# Minibinder designs against a bacterial four-helix bundle protein

Target sequence: MSESLVYKKAFHFSIDIVNFYKTLLKDKKEYILSKQLLRCGTSVGANIKEALDAQSKPDFLSKMNIALKEASEVEYWLDLLKSIDYLDEKLYRDLMSQCIELNRMLSAIVKTVKCQVKQIKDFS

Starting binder: MSREIDRLFEEIYRLETELILLRLEMRSAIRRYRRRNGGGDPGEIREIKRRFRRRYDKLERRQNRLMERVEELLQ

Every structure and binding effect described here is predicted by computation, and none is measured.

## The target's Phe60 patch and its surroundings

The first design makes the replacement Leu24Met in binder helix 1, where the leucine rests against target Phe60. It scores above the starting binder and becomes the running best. Met24 keeps that contact and also reaches target Ser56 and Lys57, so its longer, flexible side chain probably covers the patch more fully.

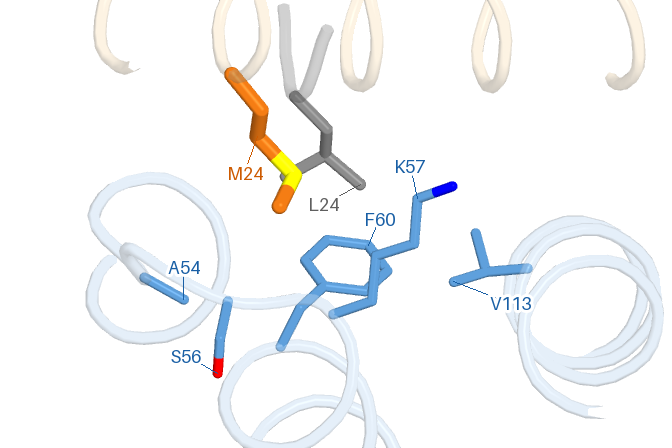
Leu24Met near target Ser56, Lys57 and Phe60, with the old side chain gray, the new one orange and target residues blue. Throughout, dashed lines are the polar contacts of just the one model drawn; some don't hold up in repeat predictions, and the text doesn't count them.

Ile12Leu, Arg23Leu and Arg27Glu come next, all in helix 1. Binder Ile12 grazes target Leu5, Arg23 touches target Met1 and hydrogen-bonds to the Ser2 backbone, and Arg27 bonds to the backbone of target Leu52 and Ala54. The design scores far below the running best and is dropped. It cannot be placed reliably on the target. Neither leucine nor glutamate can donate the arginines' hydrogen bonds, which may explain the loss.

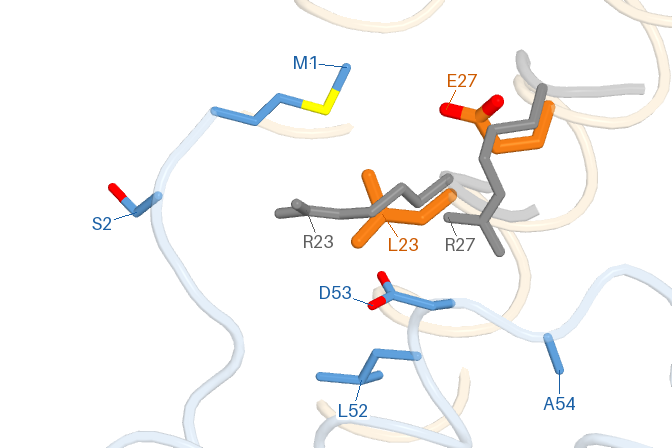
Arg23Leu and Arg27Glu with target Met1, Ser2, Leu52, Asp53 and Ala54.

Another design combines Phe9Ala, Leu21Ala and, in helix 2, Glu60Arg. Binder Phe9 brushes target Glu101, Leu21 lightly meets target Lys57, Val113 and Gln116, and Glu60 hydrogen-bonds to target Ser2. The calculation strongly disfavors the set. Binder Arg60 keeps the Ser2 bond and adds one to the target Glu3 backbone, but Ala21 loses touch with the target and binder Arg23 loses its Ser2 bond. Added polar contacts may not make up for smaller hydrophobic side chains.

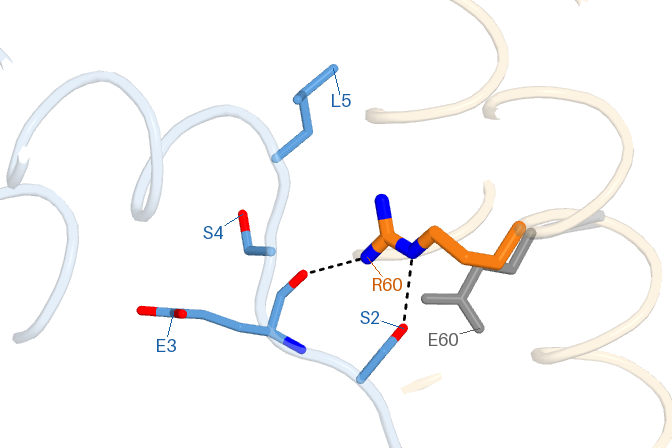
Glu60Arg beside target Ser2, Glu3, Ser4 and Leu5.

## The target's Leu5, Val6 and Leu52

Glu16Ile replaces a helix 1 residue that lies against target Ser4, Leu5 and Val6 and hydrogen-bonds to the backbone of the latter two. It is predicted to be harmless but no help, so Glu16 stays. The isoleucine gives up those bonds while touching target Leu5, Val6 and Ile109. Hydrophobic contact apparently compensates for the lost polar ones.

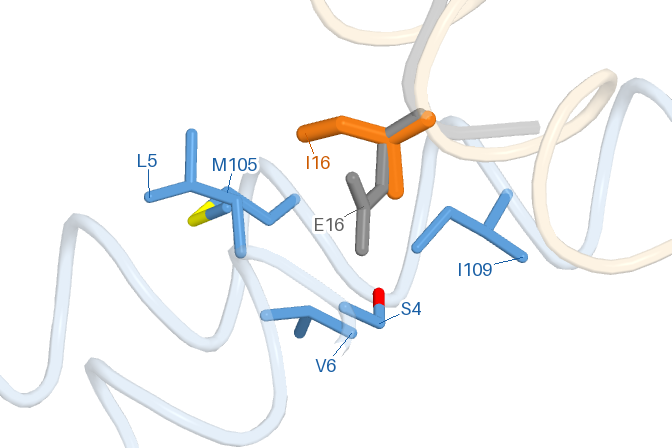
Glu16Ile among target Ser4, Leu5, Val6, Met105 and Ile109.

Phe9Lys, Ile20Ser and Tyr56His follow. Binder Phe9 skims target Glu101, and Ile20 nestles against target Leu52, Phe60 and Ile109. Tyr56, in binder helix 2, touches target Met1 and bonds to the Ser2 backbone. Together the replacements are predicted to diminish binding and are not kept. Lys9 finds no lasting partner, His56 keeps only Met1, and Ser20 keeps only Phe60. A small polar residue in that hydrophobic cluster is a plausible cause, though it is not tested alone.

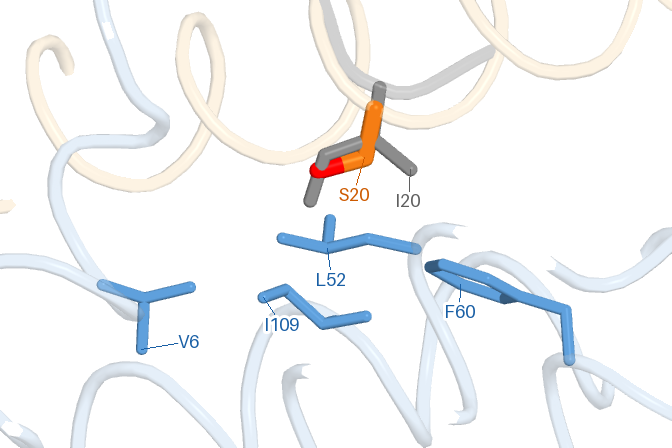
Ile20Ser with target Val6, Leu52, Phe60 and Ile109.

## The target's Gln55 loop and the length of binder helix 1

The next design carries Leu21Gln, Arg27Phe and Arg31Ser. Binder Leu21 sits at the edge of target Lys57, Val113 and Gln116, Arg27 bonds to the target backbone at Leu52 and Ala54, and Arg31 touches and bonds to target Gln55. This combination is predicted to be very harmful and is set aside. No dependable binding arrangement emerges. Phenylalanine cannot donate a hydrogen bond and serine is short, so the hold on the loop may be lost.

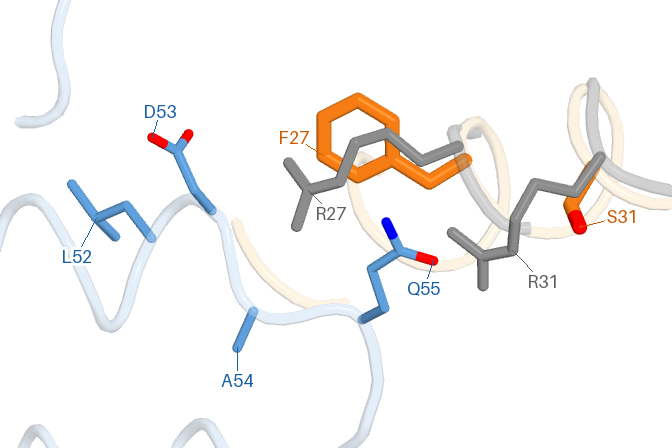
Arg27Phe and Arg31Ser, laid onto the earlier design's pose, near target Leu52, Asp53, Ala54 and Gln55.

Tyr13Phe, Glu16Arg and Met24Gln alter separate contact sites. Binder Tyr13 lies across target Arg104, Met105 and Ala108, Glu16 engages target Ser4 through Val6, and Met24 covers target Ser56, Lys57 and Phe60. The running best scores far above this design, whose position on the target is uncertain. Arginine may be too bulky for position 16 and cannot accept backbone hydrogen bonds, while glutamine puts a polar group beside target Phe60.

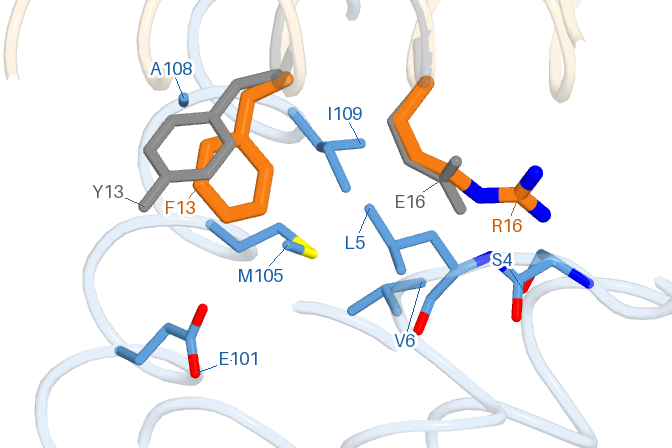
Glu16Arg and Tyr13Phe, laid onto the earlier design's pose, with target Leu5, Val6, Glu101, Met105 and Ala108.

Leu21Ala appears again, now with Met26Ile and Arg31His. Binder Leu21 has its light contacts around target Val113, Met26 touches target Met1, and Arg31 holds target Gln55. Predicted binding is greatly diminished, and the design is discarded. None of the new side chains stays in contact, and binder Tyr56 loses its bond to target Ser2. All are shorter than the residues they replace, so insufficient reach is a likely reason.

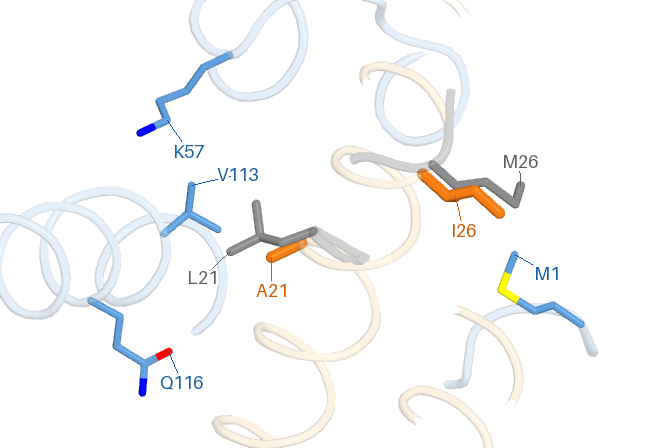
Leu21Ala and Met26Ile with target Met1, Lys57, Val113 and Gln116.

Phe9Arg, Glu16Ala and Glu60Asp are tried together. Binder Phe9 just reaches target Glu101, Glu16 bonds to the backbone of target Leu5 and Val6, and Glu60 bonds to target Ser2. They score far below the running best and are not adopted. Asp60 preserves its bond, but Arg9 and Ala16 have no persistent partners. Alanine offers neither glutamate's hydrogen bonds nor isoleucine's bulk, which may leave this site unfilled.

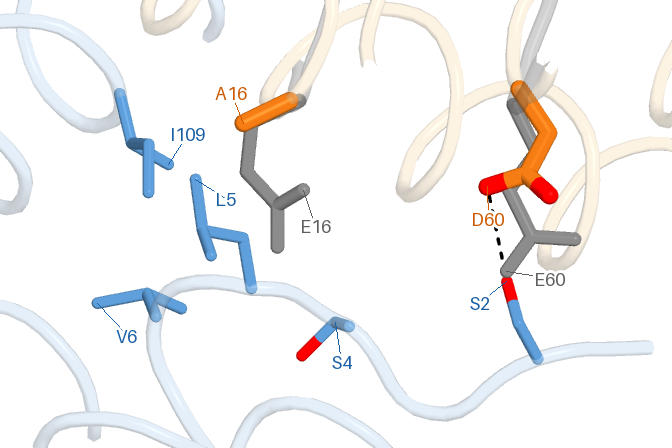
Glu16Ala and Glu60Asp near target Ser2, Ser4, Leu5, Val6 and Ile109.

## The target's C-terminal helix and Lys57

Tyr13Glu, Leu21Asp and Glu60Gln make up the next design. Binder Tyr13 covers target Arg104, Met105 and Ala108, Leu21 grazes target Lys57, Val113 and Gln116, and Glu60 bonds to target Ser2. The calculation disfavors it by a wide margin, so the running best stands. Yet Glu13 forms a salt bridge with target Arg104, Asp21 pairs with target Lys57 and bonds to Gln116, and Gln60 adds a bond to the target Glu3 backbone. These gains do not explain the result. Stripping water from carboxylates beside hydrophobic surface may cost more than the salt bridges return.

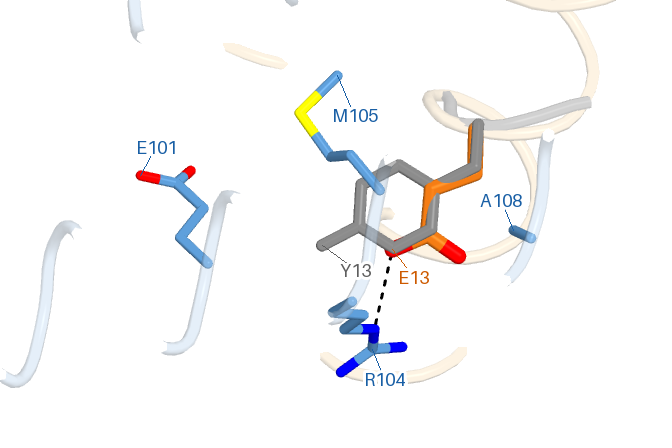
Tyr13Glu with target Glu101, Arg104, Met105 and Ala108.

Leu21Met is then combined with Ser28Asn and Tyr56His. Binder Leu21 only skirts the target around Val113, Ser28 has no regular partner, and Tyr56 meets target Met1 and the Ser2 backbone. The set is predicted to boost binding, and all three replacements enter the running best. Met21 settles against target Lys57, Phe60 and Val113, Asn28 bonds to the target Gln55 backbone, and His56 retains Met1. Binder Met24 shifts from target Lys57 toward Ala54 and Gln55. Longer reach at positions 21 and 28 plausibly helps, but no single replacement can be credited.

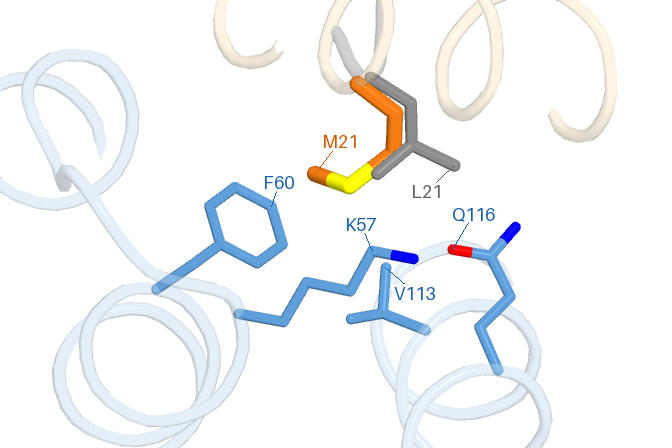
Leu21Met with target Lys57, Phe60, Val113 and Gln116.

## The target's N terminus and backbone sites

Glu16Thr, Arg27Tyr and Arg31Asn follow. Binder Glu16 now bonds to target Ser4 as well as the Leu5 and Val6 backbone. Arg27 touches target Asp53 and bonds to the Leu52 and Ala54 backbone, while Arg31 leans on target Gln55. This design scores far below the running best and goes no further. Asn31 bonds to Gln55, but Thr16 touches only Val6 and Tyr27 disengages. The likely cost is losing backbone bonds at both sites with little packing in return.

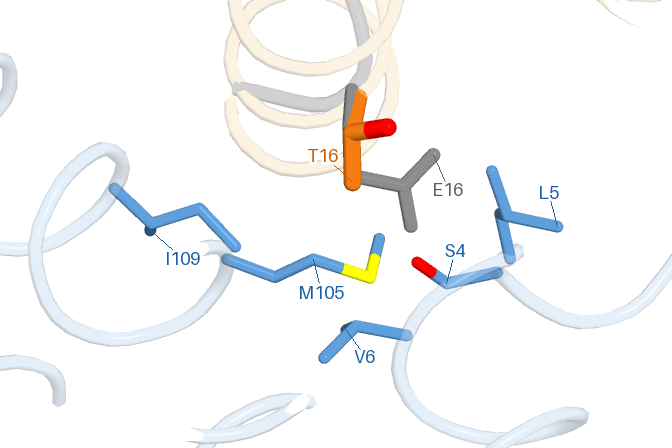
Glu16Thr among target Ser4, Leu5, Val6, Met105 and Ile109.

Arg53Gln changes a residue in binder helix 2 that brushes target Met1. The calculation is essentially indifferent, and Arg53 is retained. The glutamine lies against Met1 and bonds to its backbone, but contacts with a probably mobile chain end may be worth little.

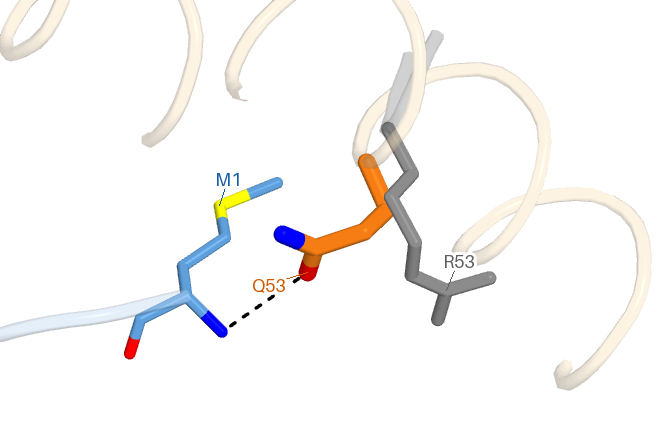
Arg53Gln beside target Met1.

The next design contains Glu16Arg, Ile20Leu and Arg23Tyr. Binder Glu16 holds target Ser4 through Val6, Ile20 sits against target Leu52 and Phe60, and Arg23 bonds to the target Ser2 backbone. It is strongly disfavored by the calculation and is left behind. The model offers no trustworthy placement. This echoes the earlier design containing Arg16, though reshaping positions 20 and 23 could also contribute.

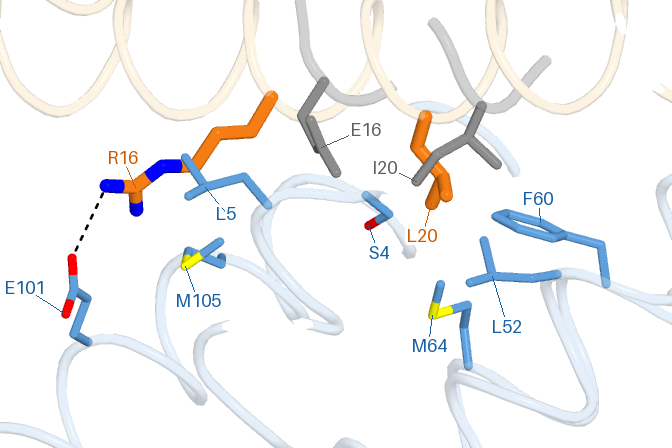
Glu16Arg and Ile20Leu with target Ser4, Leu5, Leu52, Phe60 and Met105.

Arg14Leu, Arg23Lys and Arg55Met each replace a binder arginine. Arg14 in helix 1 and Arg55 in helix 2 have no stable target partners, while Arg23 bonds to the target Ser2 backbone. The set is predicted to be helpful and becomes the running best. Lys23 keeps the bond and touches target Met1, Leu14 grazes target Thr112, and Met55 stays clear of the target. Lysine preserves a long, flexible hydrogen-bond donor, but these small contact changes do not clearly explain the gain.

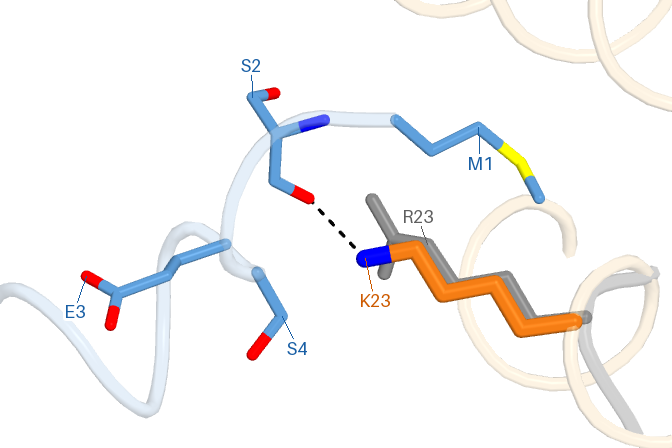
Arg23Lys with target Met1, Ser2, Glu3 and Ser4.

Arg53Gln is tried on this background, where the binder's arginine still only skims target Met1. It scores about level with the running best and is not kept. Gln53 again touches Met1 and bonds to its backbone, supporting the idea that this extra contact adds little.

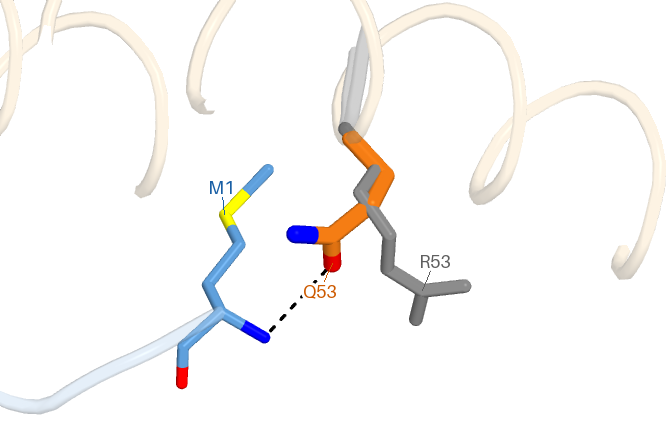
Arg53Gln next to target Met1.

## The complete interface

The best design overall carries Arg14Leu, Leu21Met, Arg23Lys, Leu24Met, Ser28Asn, Arg55Met and Tyr56His. It scores far above the starting binder, and its interface is predicted with confidence.

Final binder: MSREIDRLFEEIYLLETELIMLKMEMRNAIRRYRRRNGGGDPGEIREIKRRFRRMHDKLERRQNRLMERVEELLQ

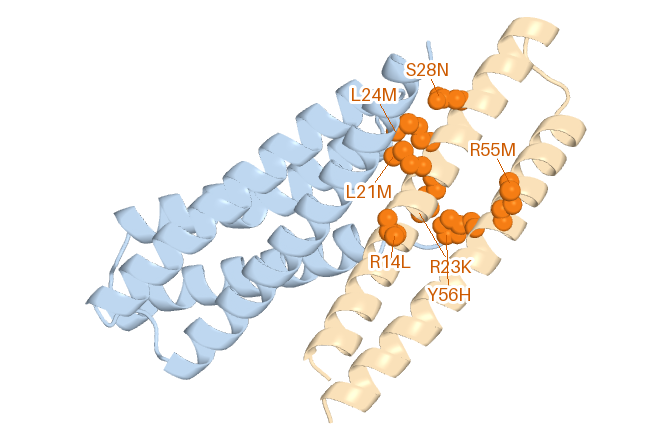
The whole final complex, with the target pale blue, the binder pale orange and side chains that differ from the start as orange spheres.

## What this target wants from a binder

The predictions favor hydrophobic coverage of target Phe60 and its neighbors by binder Ile20, Met21 and Met24, with only Met24's benefit shown in isolation. Further along the interface, the favored designs keep binder Tyr13 across target Arg104, Met105 and Ala108, and Thr17 against target Thr112.

Around this center, they favor side chains that reach exposed target backbone: binder Arg27 for Leu52 and Ala54, Asn28 for Gln55, and lysine or arginine at position 23 for Ser2. Binder position 16 suits either glutamate bonding to the target Leu5 and Val6 backbone or isoleucine lying against those residues. Binder Arg31 stays against target Gln55, while Met26, His56, Glu60 and Met67 meet the target's N terminus.

The calculation disfavors designs with small or polar residues at binder positions 20 and 21, with arginine, alanine or threonine at 16, or without the arginines at 27 and 31. These warnings come from combined replacements, so individual blame is uncertain. Extra salt bridges or bonds to the target's chain end do not by themselves ensure better predicted binding.